The target is a glutaredoxin-like protein from Auchenorrhyncha. Its binding site spans helices and adjoining loops, where exposed proline, leucine and tyrosine side chains lie among charged residues.

Target sequence: MEEKPKGLPRLKLYTKDPCPLCDELKEQLAPYQDRLQIVPVDITAPENSQYRKLYRYEIPVVFLEDRFVCKHRLDVSALERRLSQLEALQ

Starting design, a minibinder of 67 residues: QKSFEEKLIEFIEKAIEQFKNYVKLAIRKYERNGEESFEEVLEEVMKEFAEMLAEEIEWFLEELAEQ

The two are predicted to dock like this:
Amino acid sequence: MEEKPKGLPRLKLYTKDPCPLCDELKEQLAPYQDRLQIVPVDITAPENSQYRKLYRYEIPVVFLEDRFVCKHRLDVSALERRLSQLEALQ
Amino acid sequence: QKSFEEKLIEFIEKAIEQFKNYVKLAIRKYERNGEESFEEVLEEVMKEFAEMLAEEIEWFLEELAEQ
Repeated sequence: MEEKPKGLPRLKLYTKDPCPLCDELKEQLAPYQDRLQIVPVDITAPENSQYRKLYRYEIPVVFLEDRFVCKHRLDVSALERRLSQLEALQ
Repeated sequence: QKSFEEKLIEFIEKAIEQFKNYVKLAIRKYERNGEESFEEVLEEVMKEFAEMLAEEIEWFLEELAEQ
């Protein structure tokens, strides 16, 4: 039925369950679903072991188009700056 | 090239940073929702943090055992 718009900037959210900080950040990202392709990456999943080693003490960690944006809590100013720049290039 | 001491200090520093982050989370949750006392909100958040910390300790111990 519903398909995510292709071509939206990809935001990777490194996360796990349980993670209350991750849950708060996910909630803050909900209004961005029309502007971002949000890709959660569960660091405890077997296929993501390299990210577990990198981020296990740092989650949640956010990258936008493979560039670091913030960790622990959403930095809305940083996200909006980078997202607006990407949107303007179209 | 991290020594045992450096790994331990780094783990402790990360744990302290996360503790602060979870206290700040409790404050934000309390400010958004005034139905519970701050003590009730903090207790809930700290229980979840304690569960996460236990997992992180296990991961740290596994890392040490790999040496």

The binder meets this site with two helices. On the first, Asn21, Tyr22 and Leu25 cover the target's Pro20, Leu21 and His72, while Arg28 and Arg32 pair with target Glu24. The second helix reaches the target's Lys16 and Arg56, and both helices touch target Tyr57. All structures and binding outcomes described here come from prediction, and none has been measured. Each design is made from, and compared with, the best one so far, called the baseline.

The first design carries N21F+R28M, and its predicted affinity for the target decreases sharply. In the baseline, binder Asn21 hydrogen bonds to target His72, and binder Arg28 forms a salt bridge with target Glu24. Neither hydrophobic replacement can make such a bond, but the variant cannot be placed reliably on the target, so the loss cannot be traced to either edit.

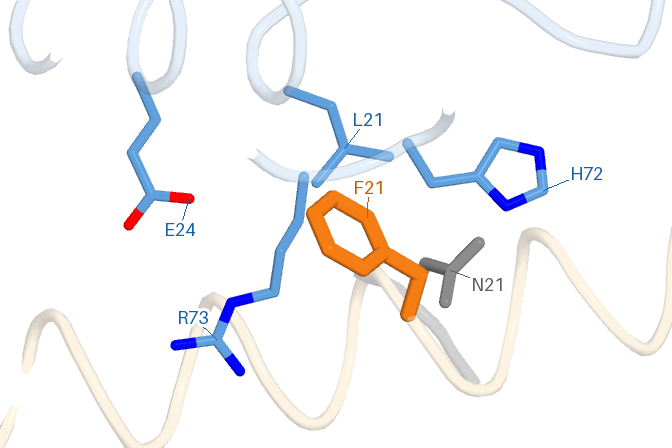
N21F, with the variant laid onto the baseline pose, near target Leu21, Glu24, His72 and Arg73; the old side chain is gray, the new one orange and the target residues blue. Here and below, any dashes link polar atoms that lie close in one sampled model; the description keeps to bonds found in a majority of the models.

With E56H on the binder's second helix, modelled affinity roughly matches the baseline. Histidine rests against target Tyr57, as the glutamate does. Elsewhere, binder Glu17 and Gln18 gain hydrogen bonds while binder Tyr22 loses its own, with no net advantage. The starting design remains the baseline.

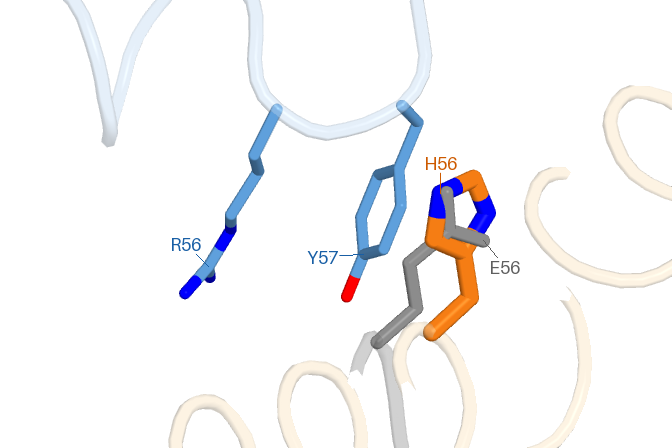
E56H beside target Arg56 and Tyr57.

The effect of E56H+W59Y is a large improvement in predicted target engagement. Binder Trp59 lies against the target's Lys16, Thr44 and Arg56, whereas the smaller tyrosine lies against target Arg56 and Tyr57, joining binder His56 at the latter. Since E56H alone changes little, the gain appears to come from W59Y, at least in the presence of His56, perhaps because a single aromatic ring fits this surface better than an indole. Both edits enter the baseline.

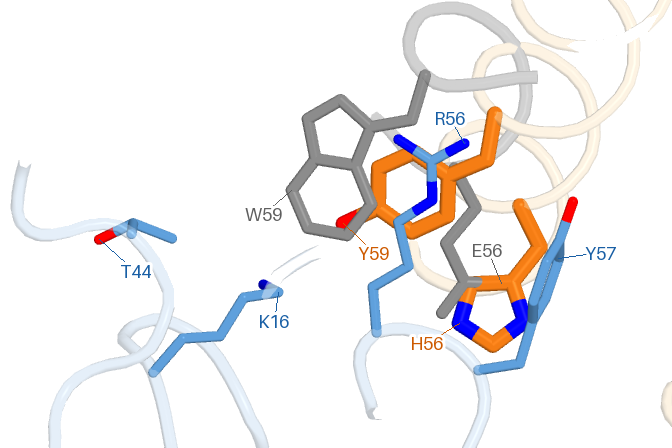
E56H+W59Y with target Lys16, Thr44, Arg56 and Tyr57.

The R28Y variant's computed affinity is maintained. On the first helix, binder Arg28 pairs with target Glu24 but also sits near the positive charge of target Arg73. Tyrosine instead contacts the target's Glu24 and Gln28 and hydrogen bonds to its Glu27, while binder Arg32 also loses its bridge to Glu24. The gains and losses plausibly cancel, and the edit is not kept.

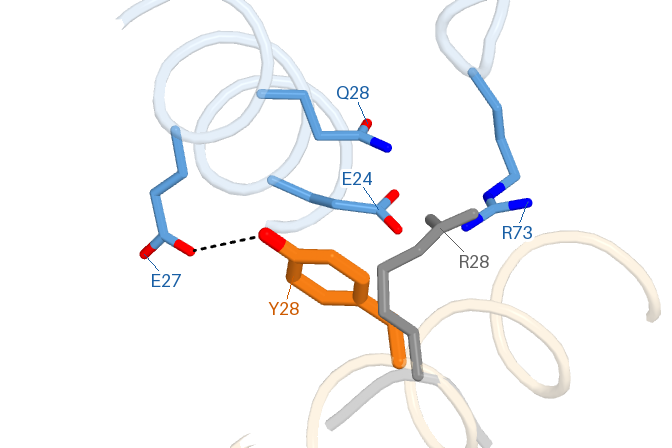
R28Y among target Glu24, Glu27, Gln28 and Arg73.

With K24F on the first helix, predicted affinity increases relative to the baseline. Binder Lys24 holds a positive charge against target Arg73. Phenylalanine keeps the contact without the repulsion, and an aromatic face is generally a good partner for a guanidinium group, so either effect may contribute. Binder Asn21 also gains a hydrogen bond to the same arginine. K24F is carried forward with E56H+W59Y.

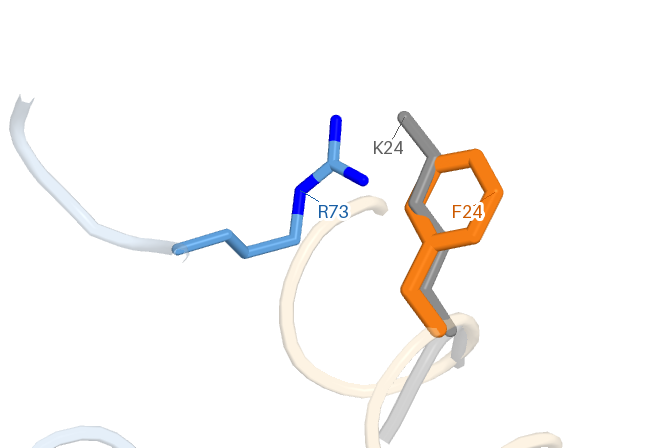
K24F next to target Arg73.

Q18R+E63D reduces modelled engagement. On the first helix, binder Arg18 keeps the glutamine's hydrogen bond to the backbone of target Tyr57, adds one to that of target Ile59 and touches target His72. On the second, binder Asp63 retains the bonds to target Arg56 and Tyr57 but no longer packs against the tyrosine. Binder Asn21 loses its bond to target Arg73. This design alone cannot separate the two edits, and it is set aside.

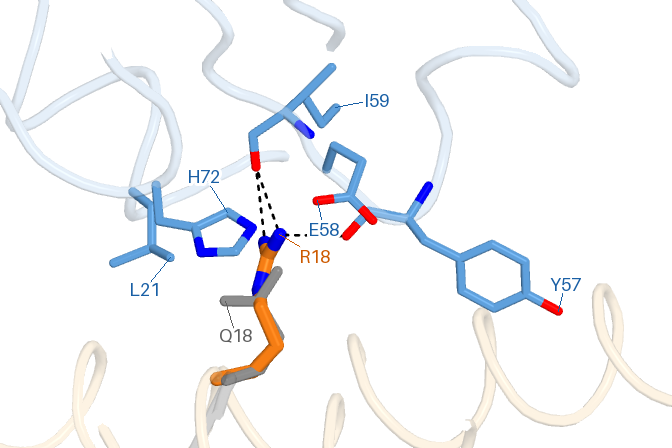
Q18R with target Leu21, Tyr57, Glu58, Ile59 and His72.

The N21Q+R28S variant's predicted affinity decreases. Binder Gln21 still touches the target's Leu21, His72 and Arg73, but the longer amide loses the asparagine's hydrogen bonds to the last two. Binder Ser28 scarcely reaches target Glu24 and cannot form the salt bridge. Because tyrosine is tolerated at binder position 28, the lost hydrogen bonds are the likelier cause, although neither edit is tested alone.

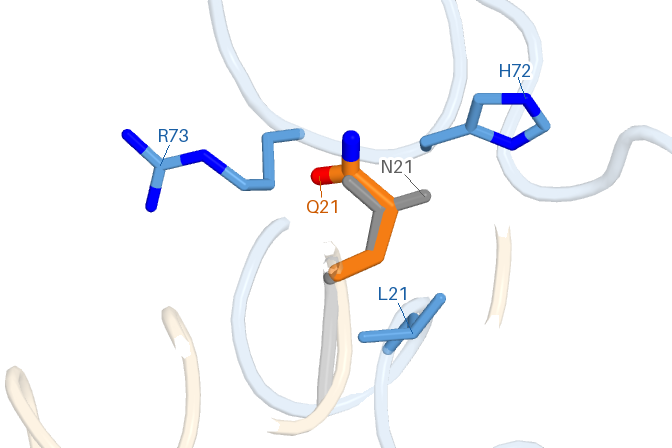
N21Q beside target Leu21, His72 and Arg73.

With F24Q+H56T on the binder, computed affinity falls far below the baseline. Binder Gln24 makes no lasting contact in place of the ring on target Arg73, and binder Asn21 also lets go of that arginine. Binder Thr56 still touches target Tyr57, but the binder's Lys14 and Glu17 now lie near like charges, target Lys71 and Glu58 respectively. The release of Arg73 is a plausible cause, though H56T may share in the loss.

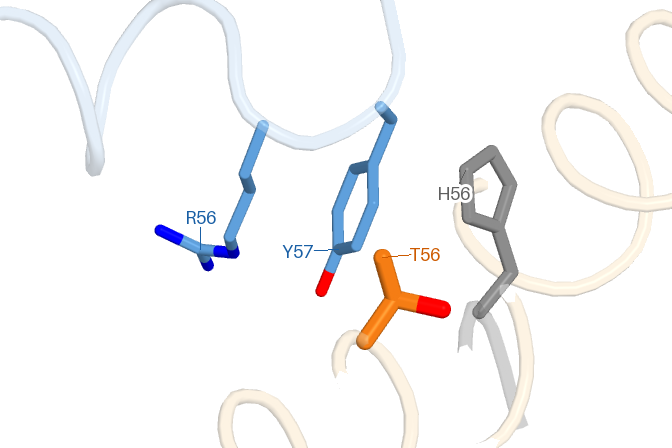
H56T near target Arg56 and Tyr57.

E63D by itself leaves predicted engagement comparable to the baseline. The shorter acid gives up packing on target Tyr57 but keeps its hydrogen bond there and its salt bridge with target Arg56. Binder Tyr59 gains a backbone hydrogen bond with that arginine, and binder Glu62 a bridge to target Arg52. Either carboxylate seems to serve, and the baseline keeps its glutamate.

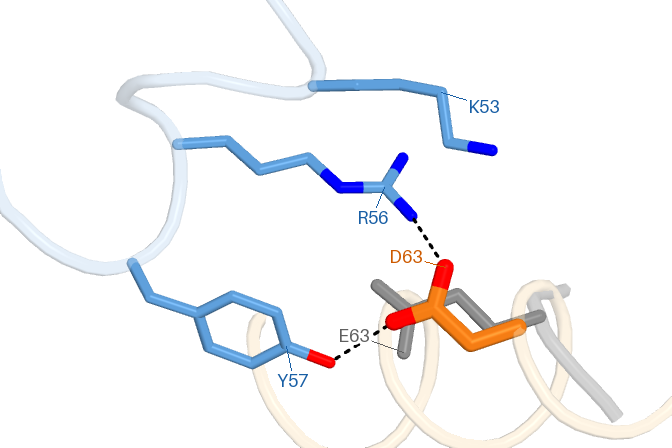
E63D with target Lys53, Arg56 and Tyr57.

The E51P variant's modelled affinity is essentially unchanged. Position 51 lies in the binder's second helix, and neither residue there has a stable contact with the target. Proline usually destabilizes a helix, so this neutral result is no assurance that the fold would tolerate it. The edit is not adopted.

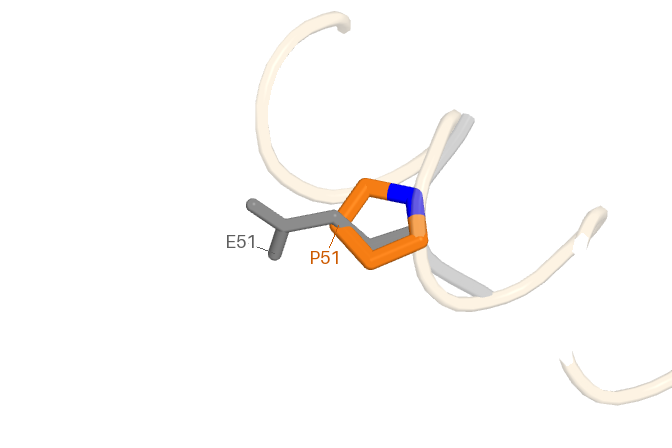
E51P on the binder, with no target residue close enough to be drawn.

With Q18R+R28A on the first helix, predicted affinity about matches the baseline, which is retained. Binder Arg18 bonds to the target backbone at both Tyr57 and Ile59, where glutamine reaches only the former. Binder Ala28 gives up the salt bridge and merely grazes target Glu24, a further suggestion that this particular bridge is dispensable.

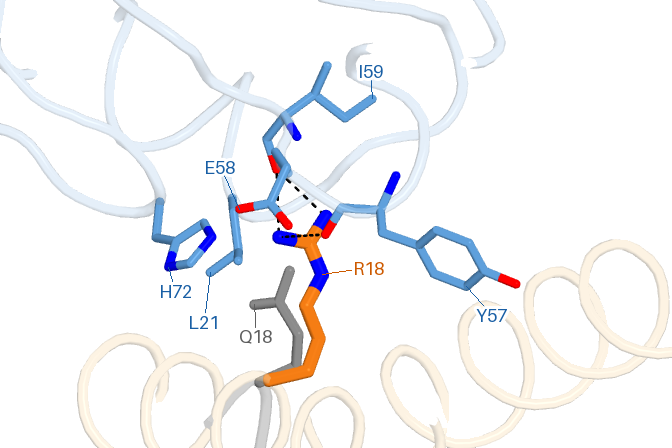
Q18R, from the Q18R+R28A design, near target Leu21, Tyr57, Glu58, Ile59 and His72.

The effect of Q18R alone is a reduction in computed engagement. The new arginine again bonds to the backbone of target Tyr57 and Ile59, but binder Arg28 loses contact with target Gln28 and approaches target Arg73. That repulsion could explain why the pairing with R28A fares better, yet it does not appear with Q18R+E63D, so the contacts give only a partial account. An added hydrogen bond evidently need not improve a design.

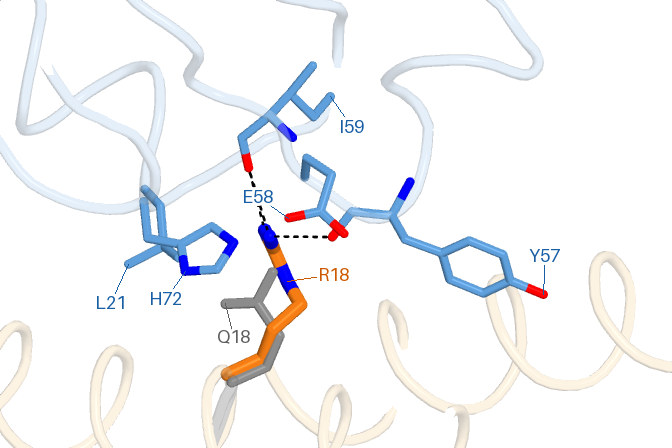
Q18R as a single edit, with target Leu21, Tyr57, Glu58, Ile59 and His72.

The F24Y+R28K variant's predicted affinity is maintained. Binder Tyr24 keeps a ring on target Arg73 and adds a hydrogen bond to target Gln28, although binder Asn21 no longer packs against the arginine. Binder Lys28 only brushes the target's Glu24 and Gln28, without a salt bridge. The result is consistent with either aromatic residue suiting binder position 24, and the baseline stands.

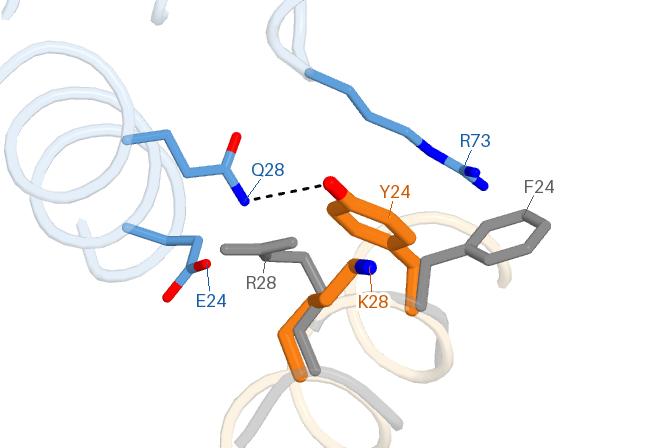
F24Y+R28K among target Glu24, Gln28 and Arg73.

With Y59K+E63F on the second helix, modelled affinity drops steeply. In the baseline, binder Tyr59 and Glu63 both engage the target's Arg56 and Tyr57. The variant has no dependable bound structure, so its contacts are unknown. A reasonable inference is that adding a positive charge near target Arg56, while removing both the tyrosine ring and an acidic partner, spoils this part of the interface.

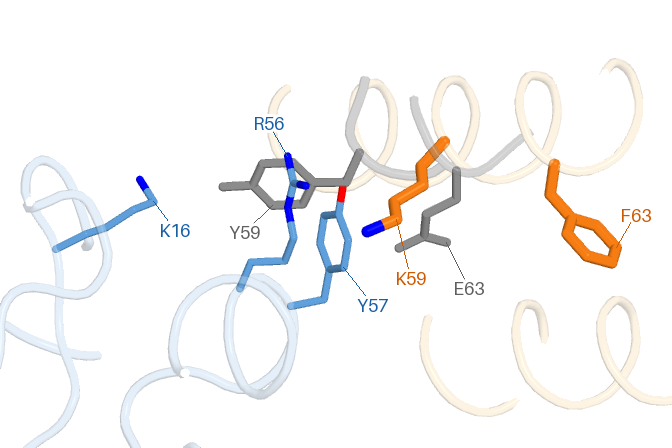
Y59K+E63F with target Lys16, Arg56 and Tyr57.

Y22F+Y59L greatly reduces predicted engagement. The direct partners are unchanged: binder Phe22 touches target Pro20 and Leu21, and binder Leu59 touches target Arg56 and Tyr57. Farther along the second helix, however, Glu62 and Glu66 lose their salt bridges to target Arg56 and Lys53. Leucine may seat this helix less well than tyrosine does, but a cost from removing the hydroxyl of binder Tyr22 cannot be excluded.

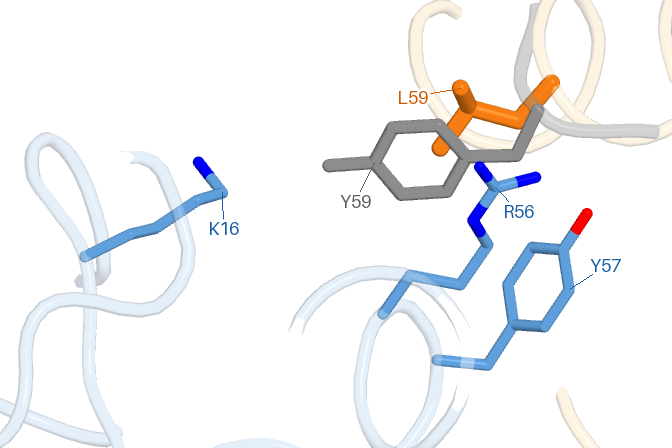
Y59L beside target Lys16, Arg56 and Tyr57.

The E48R+E62K variant's computed affinity decreases by a wide margin. Both edits reverse a charge on the second helix. Binder Arg48 still lies against target Pro20, whereas binder Lys62 loses the glutamate's bridge to target Arg56 and finds no steady partner. The broken pair, with a positive charge now facing a basic patch, is the most evident explanation, though the edits are not separated.

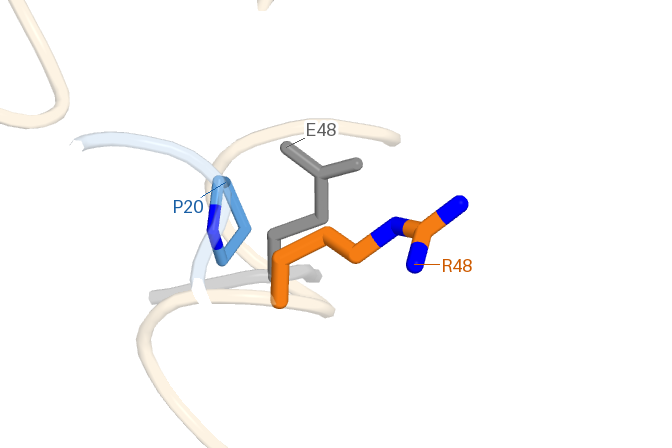
E48R next to target Pro20.

The best design overall is K24F+E56H+W59Y. It is predicted to bind far better than the starting design, and its interface is modelled with confidence.

Final sequence: QKSFEEKLIEFIEKAIEQFKNYVFLAIRKYERNGEESFEEVLEEVMKEFAEMLAEHIEYFLEELAEQ

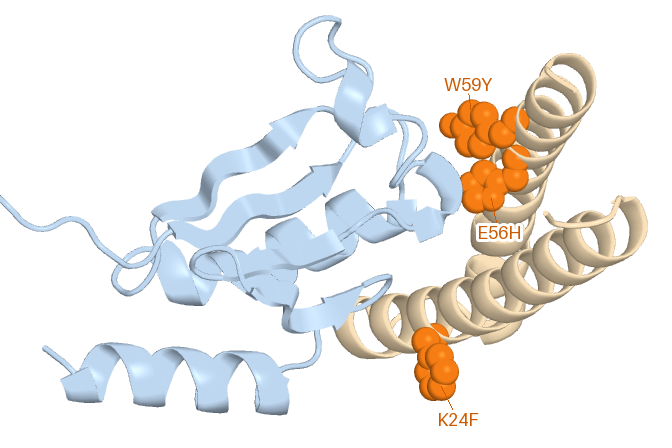
The whole final complex, with the target pale blue, the binder pale orange and the side chains changed by K24F+E56H+W59Y as orange spheres.

The predictions favor a binder that meets the target's Arg56 and Arg73 with aromatic rings supported by polar bonds. Around target Arg56 and Tyr57, this means tyrosine rather than tryptophan at binder position 59, accompanied here by His56, with glutamate at 62 and either acid at 63. Around target His72 and Arg73, it means phenylalanine, or probably tyrosine, at binder position 24 and the short amide of asparagine at 21. The best design also keeps binder Tyr22 and Leu25 over target Pro20 and Leu21, and salt bridges from binder Arg32, Glu55 and Glu66, although their individual contributions are untested.

Binder position 28 accepts several kinds of side chain, and position 51 makes no steady contact. The predictions disfavor lysine at binder position 24, and arginine at 18 while Arg28 is present. On the less direct evidence of paired edits, they also disfavor replacing binder Asn21, giving up the rings at 24 and 59, and adding positive charge to the target-facing side of the second helix.